Scientist: What surface does this 94-residue minibinder cover on its target, a TIGR00268 family protein from the PVC group?

The target is: MNMKNKINALNAYIKSCGKVMVAYSGGIDSSFMLKLCVEAVGRKNVLAVTGASETFTDVELSGAKKFAKSVGVGHVIVTTREIDNPDFRSNPPLRCYHCKKEFYTKLAEVAKKCGFKYIFDGSNKDDTSDYRPGRRAAQEIGIISPLIKFGIDKAELRRLAKKMGIRIWDKPSNPCLASRVPYGEEITEEKLGMIYKAETFIRSRGFKNIRVRHHGKLARIEVPENEIIKLLKEPLRSKIIKELNKIGFAWVSVDMKGYRTGSLNEILGLKKAKG

The starting binder is: MSRLMFTRLRLIPLDDGDSIVELTAENGRVYRMRLRKSRSYILLRIRYGGEDQYVLYDAEDGTITISDSRRRLRRDDDDTIYYNLDNEPDEFFN

Modelled complex:
Amino acid sequence: MNMKNKINALNAYIKSCGKVMVAYSGGIDSSFMLKLCVEAVGRKNVLAVTGASETFTDVELSGAKKFAKSVGVGHVIVTTREIDNPDFRSNPPLRCYHCKKEFYTKLAEVAKKCGFKYIFDGSNKDDTSDYRPGRRAAQEIGIISPLIKFGIDKAELRRLAKKMGIRIWDKPSNPCLASRVPYGEEITEEKLGMIYKAETFIRSRGFKNIRVRHHGKLARIEVPENEIIKLLKEPLRSKIIKELNKIGFAWVSVDMKGYRTGSLNEILGLKKAKG
Amino acid sequence: MSRLMFTRLRLIPLDDGDSIVELTAENGRVYRMRLRKSRSYILLRIRYGGEDQYVLYDAEDGTITISDSRRRLRRDDDDTIYYNLDNEPDEFFN
């Protein structure tokens, strides 16, 4: 399908809904969805709702608030405490399902009480080809994914976001902090705090795509392959070691393979192949 | 957990630089609070069914935050406006 035809159909669909609530995380997908809704039905007919918890950083929340303000929508933040849920805390392979189910349940409650018939998320076509347990929760609650419905993939989304002046059109994905804890290991506030502090320190040194994987006393640093050498140069190398030791890691390592989307799911895929 | 949801927010500027913040709840009740020009937020504590709900309106970013925990709101408790819906209205509200 030609891109112009997909966008025209998408816009017509959103317009026909009239009044919409958007599950808004502050990422590019949900920001694109939010702006599309505002353009189609007007800012007074769009409500952005963001879930905030220990796994969602203050920096990400601030960015979400700034964008929602810039497009002129009402913005409601609902706190969640998925870490209090044993089904999330035990960190099973389906933890994202449990996290999303809690949020989407609260979102559906808000929509019902406030008279919103349509709840959208920013899931795109590429999400249907990847392991995405959060999509199952969305389907069960009845969340609509217009970008999937009209066949918009990630590359198309980024191009359109750029044309629409969305400043974060090239922002890389930043999954929640829980993804830095190996499946089967308990997610705790202490672990999340350690990860946050370590990533914040390294990010302040110029690393935009940074993950610190928590393996107890071992920190495994992931940066894009072409930035690994940069980590190892003095004085930065020594400063990273010193800071991560201060945070509570006894050992600091660098993943030689580098950062890539879905590293944790690679381990899961191997387990599924054997089962 | 039952939450009192706000369906409408209005900011009404006053001549002295203060504003009236008008929040309409899902149950149809309208809450009016005075936002002093020296302040950038209003924090509500709403008691219902023995449970507290906290609602923060942040005038700088225009957001409403709803929480069962004050901890996530990162605001001083001294300026909290209290509504006890389990009892008759308390005249000590701000």
């Amino acid at each position: 399908m030609n891109m112009k035809n997909k966008i025209n159909a998408l816009n017509a669909y959103i317009k026909s809904c009239g009044k919409v609530m958007v599950a808004y995380s502050g990422g590019i997908d949900s920001s694109f969805m939010l702006k599309l809704c505002v353009e189609a039905v007007g800012r007074k007919n769009v409500l952005a709702v963001t879930g905030a918890s220990e796994t969602f950083t203050d920096v990400e929340l601030s960015g979400a608030k700034k964008f929602a303000k810039s497009v002129g929508v009402g913005h409601v933040i609902v706190t969640t405490r998925e870490i209090d849920n044993p089904d999330f805390r035990s960190n099973p392979p389906l933890r994202c399902y449990h996290c999303k189910k809690e949020f989407y349940t609260k979102l559906a409650e808000v929509a019902k009480k406030c008279g919103f018939k349509y709840i959208f998320d920013g899931s795109n076509k590429d999400d249907t080809s990847d392991y995405r347990p959060g999509r199952r929760a969305a389907q069960e609650i009845g969340i609509i994914s217009p970008l999937i419905k009209f066949g918009i993939d990630k590359a198309e989304l980024r191009r359109l976001a750029k044309k629409m002046g969305i400043r974060i059109w090239d922002k890389p994905s930043n999954p929640c902090l829980a993804s830095r804890v190996p499946y089967g290991e308990e997610i705790t506030e202490e672990k999340l705090g350690m990860i946050y502090k370590a990533e914040t320190f390294i990010r302040s040194r110029g690393f935009k795509n940074i993950r610190v994987r928590h393996h107890g006393k071992l920190a495994r640093i992931e940066v894009p392959e072409n930035e690994i050498i940069k980590l190892l140069k003095e004085p930065l190398r020594s400063k990273i070691i010193k800071e991560l030791n201060k945070i509570g890691f006894a050992w600091v390592s660098v993943d030689m393979k580098g950062y890539r989307t879905g590293s944790l799911n690679e381990i899961l895929g191997l387990k599924k192949a054997k089962g | 957990m039952s939450r009192l949801m706000f369906t409408r927010l209005r900011l009404i500027p006053l001549d002295d630089g203060d504003s009236i913040v008008e929040l309409t709840a899902e149950n149809g009740r309208v809450y009016r609070m005075r936002l002093r020009k020296s302040r950038s937020y209003i924090l509500l504590r709403i008691r219902y069914g023995g449970e507290d709900q906290y609602v923060l309106y942040d005038a700088e970013d225009g957001t409403i935050t709803i929480s069962d925990s004050r901890r996530r709101l990162r605001r001083d408790d001294d300026d909290t406006i209290y509504y006890n819906l389990d009892n008759e209205p308390d005249e000590f509200f701000n």

Colleague: The site is a stretch of β-sheet with its neighbouring helices and loops, mixing hydrophobic and charged side chains. All structures and binding effects here are computational predictions, with no experimental measurements behind them.

Scientist: The first round tries D61K, in a binder loop. What happens?

Colleague: It ranks worse, so the start remains the incumbent. The charge reverses, but neither design docks reliably, so contacts cannot explain the result.

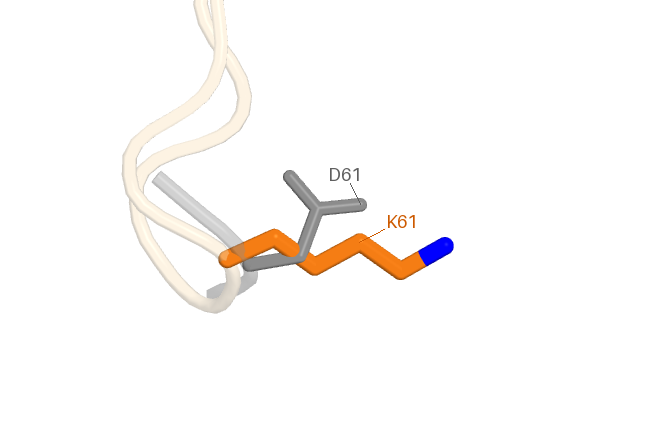
D61K, with the old binder overlaid on the new pose, the old side chain gray and the new orange; target residues, blue in other close-ups, are too distant to appear. Each close-up shows one of several predicted models, with close polar atoms joined by dashes; some don't hold up in repeat predictions, and the text doesn't count them.

Scientist: What about E60W and R74H in loops, with I66V in strand 6?

Colleague: Predicted affinity falls. Two charges go and a hydrophobic side chain shrinks, but the placement stays uncertain and no single mutation can be blamed.

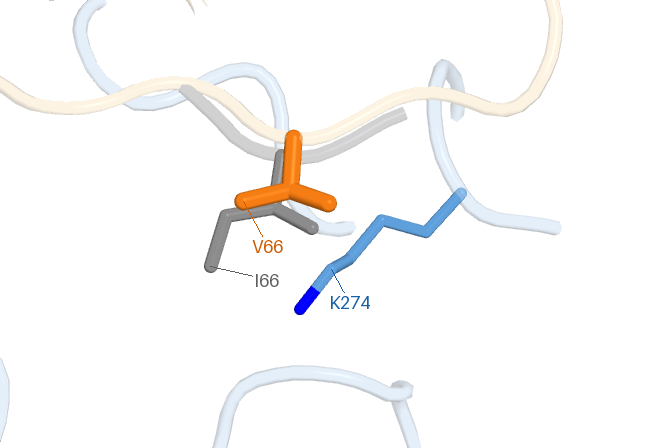
I66V and target K274, with the old binder overlaid on the new pose.

Scientist: And I64V, in strand 6?

Colleague: It ranks far better and becomes the incumbent. The binder now has a defined position, with its V64 forming backbone hydrogen bonds to target H75 and I77, as paired β-strands do. Valine is one carbon smaller than isoleucine, which may let the strands fit together.

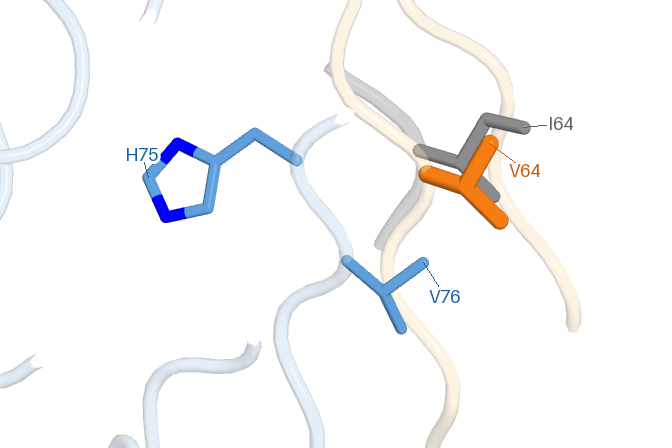
I64V beside target H75 and V76.

Scientist: How does the loop mutation R3F fare?

Colleague: Worse than the incumbent. Arginine only grazes target E109 and K113, whereas phenylalanine rests against E109 and V110, with a backbone hydrogen bond to K113. Binder D68 also gains a salt bridge to target R81. However, binder M1 loses target K106 and binder L4 loses E109, which may outweigh those gains.

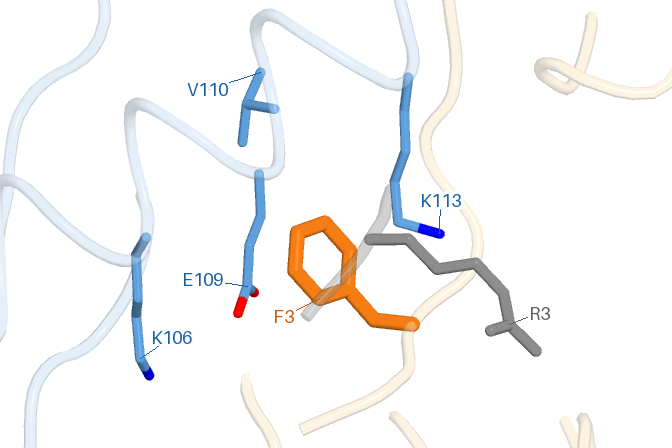
R3F near target K106, E109, V110 and K113, with the old binder overlaid on the new pose.

Scientist: What does R71W do in its loop?

Colleague: Predicted affinity falls sharply. Arginine lies near target R81, a like charge, but forms a salt bridge with target E189. Tryptophan instead leans on target E54 and R81. Binder L4 also loses its hydrogen bond to target K113, and binder I66 its contact with V78. The new packing seems poor compensation.

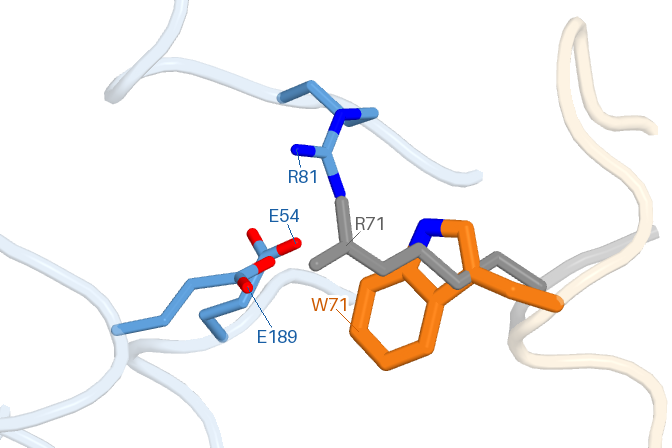
R71W with target E54, R81 and E189.

Scientist: Suppose S67E, R71Q and R72S come together?

Colleague: That variant ranks far worse and cannot be placed reliably. In the incumbent, binder S67 hydrogen-bonds to target T79, binder R72 touches the same threonine, and binder R71 has its salt bridge. Losing any of these could matter.

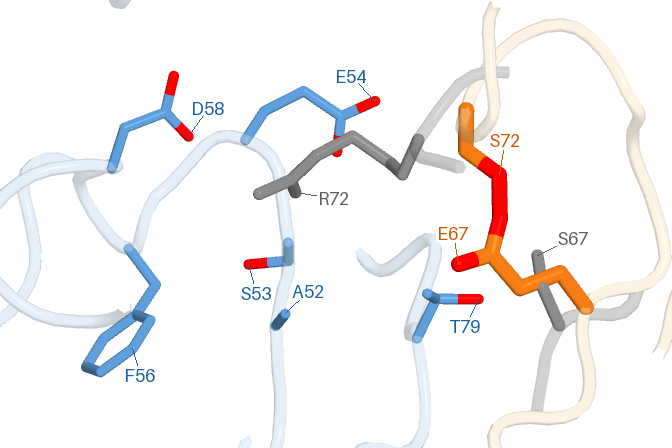
R72S and S67E overlaid on the earlier pose, near target A52, S53, E54 and T79.

Scientist: And the loop mutations M1F, L4K and D68S?

Colleague: Predicted affinity falls steeply, and the docking becomes uncertain. Beforehand, binder M1 touches target K106, binder D68 forms a salt bridge with that lysine, and binder L4 lies against target E109 and K113. Added positive charge may suit this lysine-rich helix poorly, though the effects cannot be separated.

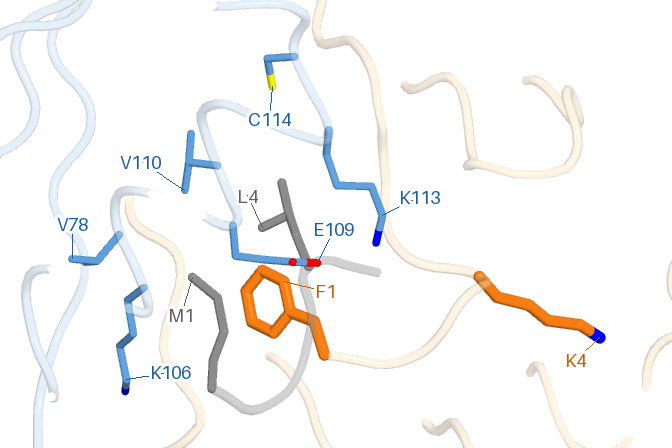
L4K and M1F overlaid on the earlier pose, near target K106, E109, V110 and K113.

Scientist: This round combines M1Y, F6Y and T65W. How does it rank?

Colleague: Far worse. Binder Y1 loses methionine's contact with target K106, while position 6 still only brushes K113. On strand 6, threonine touches target I77, and tryptophan reaches L61, K65 and T79 as well. Yet binder L4 and E60 lose their backbone hydrogen bonds to the target, so the extra bulk may displace other parts of the interface.

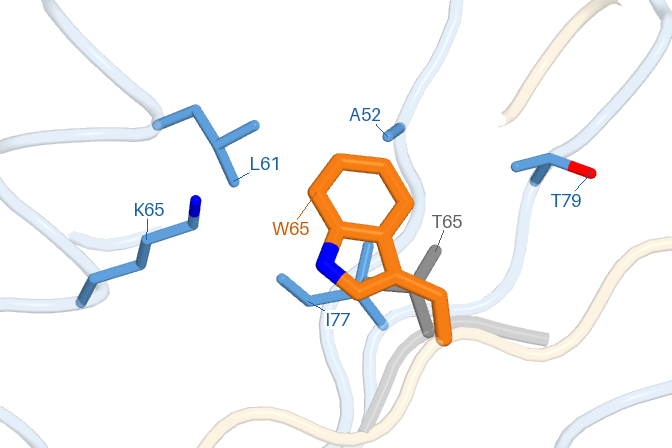
T65W among target A52, L61, K65, I77 and T79.

Scientist: What about L4H alone?

Colleague: There is a large fall in predicted affinity. Leucine meets target E109 and K113 through packing and backbone hydrogen bonds, while histidine leaves no dependable binding position. This arrangement probably needs a hydrophobic group against the carbon stems of those charged side chains, which would also fit the round containing L4K.

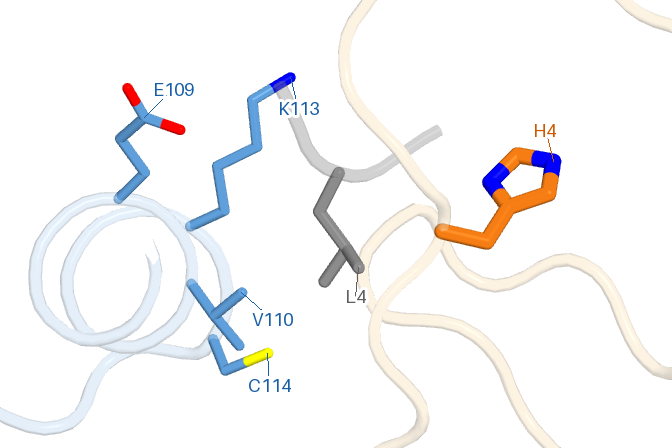
L4H near target E109, V110, K113 and C114.

Scientist: How about E26W in a loop, plus T63N and T65V in strand 6?

Colleague: Together they rank far worse, with no trustworthy placement. In the incumbent, binder E26 forms a salt bridge with target K113, binder T63 touches K65, H75 and I77, and binder T65 touches I77. Tryptophan cannot keep that bridge, but either strand mutation might also contribute.

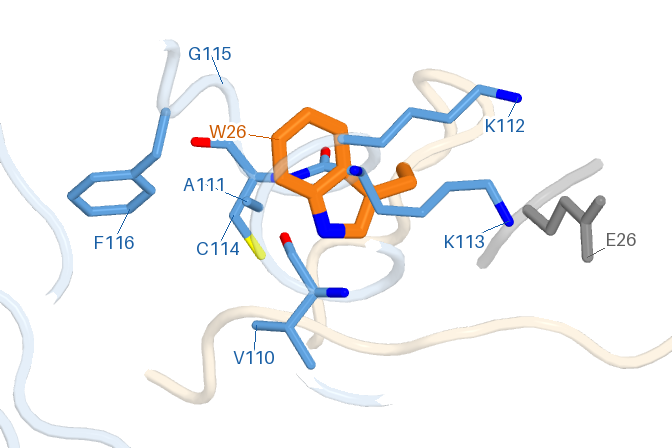
E26W overlaid on the earlier pose, beside target V110 through F116.

Scientist: And L9Q in strand 1, with T63S and S69D?

Colleague: Predicted affinity rises, and all three join I64V in the new incumbent. Binder Q9 hydrogen-bonds to the backbone of target H75, where leucine had no lasting contact. Binder S63 keeps only target K65, and position 69, previously free, now grazes R81. The binder also shifts: its L4 loses the bonds to target E109 and K113, while its R3 gains hydrogen bonds to T79 and its M5 reaches V78. No mutation can be credited alone.

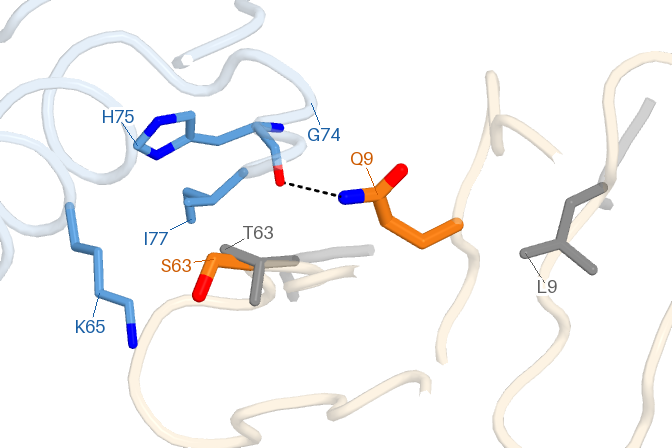
T63S and L9Q with target K65, G74, H75 and I77.

Scientist: What follows from T7L, D68N and D90V?

Colleague: The design ranks far worse. Binder T7, in strand 1, nestles against target L47, C114 and F116, whereas leucine retains only C114, perhaps because it fits less well. Neutral binder N68 gives up the salt bridge to target R81 and just skims T79. Binder position 90 has no persistent contact either way, so the other two are likelier causes.

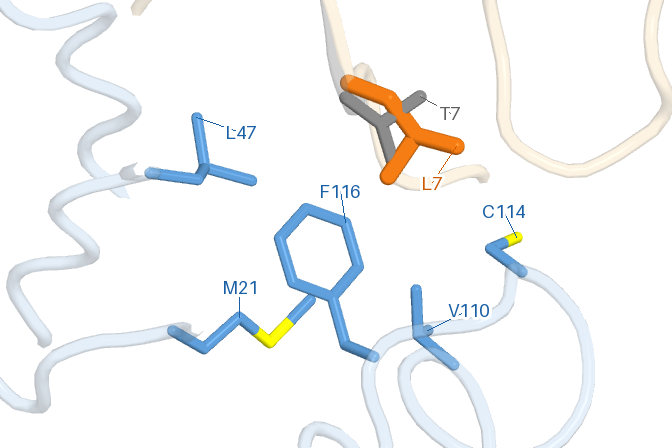
T7L among target M21, L47, V110, C114 and F116.

Scientist: And M5I, E26Q and R74Y, all in loops?

Colleague: Predicted affinity falls. Binder position 5 keeps target V110 but trades V78 for K113 and C114. E26Q removes salt bridges to target K106 and K113, and R74Y removes one to target D58. Lost charge pairing is a plausible cause, though binder R3 also lets go of target T79.

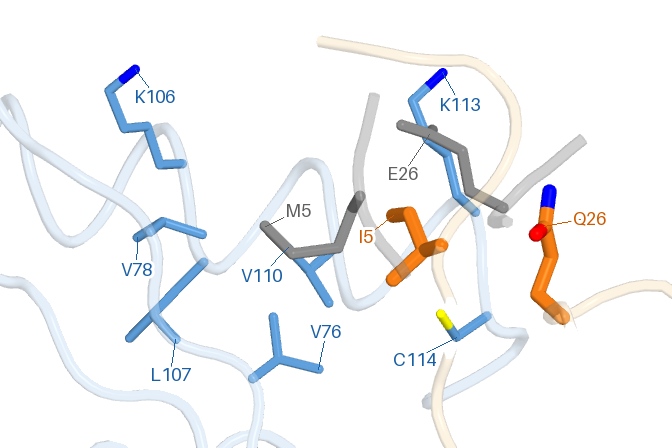
M5I and E26Q near target V78, K106, V110, K113 and C114.

Scientist: What does V64S do?

Colleague: It ranks far worse. The backbone bonds to target H75 and I77 persist, while binder T7 loses target F116 and binder M5 gains V49. These changes hardly explain so large an effect. Serine is polar and favors strands less, so valine may offer hydrophobic support without isoleucine's bulk.

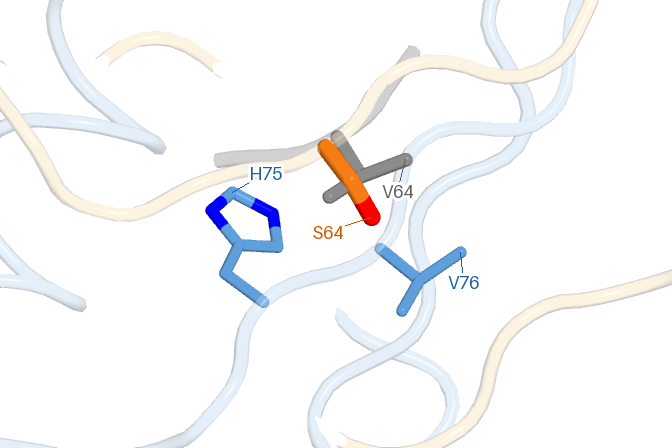
V64S beside target H75 and V76.

Scientist: And the loop mutation E60I?

Colleague: Predicted affinity falls a long way. The backbone hydrogen bond to target K69 survives, so the cost may be indirect. Binder R3 loses a hydrogen bond to target T79, binder Q9 loses its bond to H75, and binder R72 approaches the like charge of target R81.

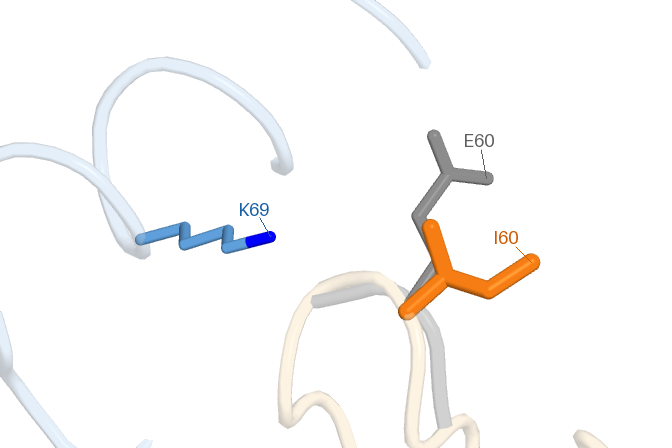
E60I beside target K69.

Scientist: Which design ranks best overall?

Colleague: The one carrying L9Q, T63S, I64V and S69D. It ranks far better than the start, and its interface is predicted with confidence.

Its sequence is: MSRLMFTRQRLIPLDDGDSIVELTAENGRVYRMRLRKSRSYILLRIRYGGEDQYVLYDAEDGSVTISDDRRRLRRDDDDTIYYNLDNEPDEFFN

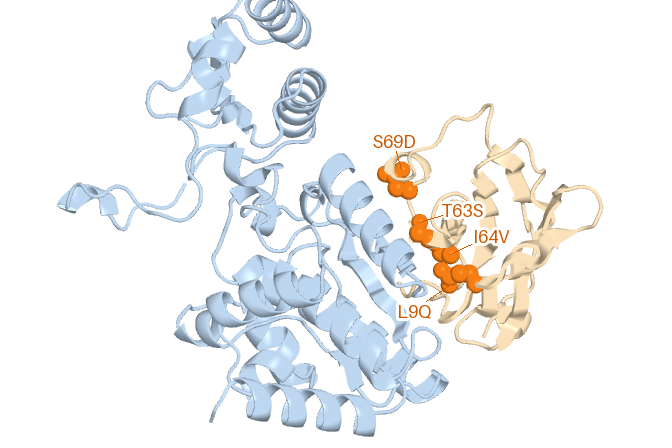
The final complex, with the target pale blue, the binder pale orange and side chains that differ from the start as orange spheres.

Scientist: So what does this target want from a binder?

Colleague: The predictions favor a strand that pairs with target H75, I77 and T79 through binder V64 and I66, with valine preferred over isoleucine or serine at 64. Beside it, binder M5 and I66 supply hydrophobic packing around target V78, and the compact binder T7 fits against L47, C114 and F116.

Around that core, they favor hydrogen-bond donors at binder R3, Q9, S67 and R72, along with complementary charges. Binder E26 pairs with target K106 and K113, binder D58 with target K65, binder D68 with target R81, and binder R74 with target D58.

They disfavor large aromatics at binder positions 3 and 71, isoleucine in place of binder E60, and combinations that remove those salt bridges. Extra local packing is not expected to help when it costs contacts elsewhere.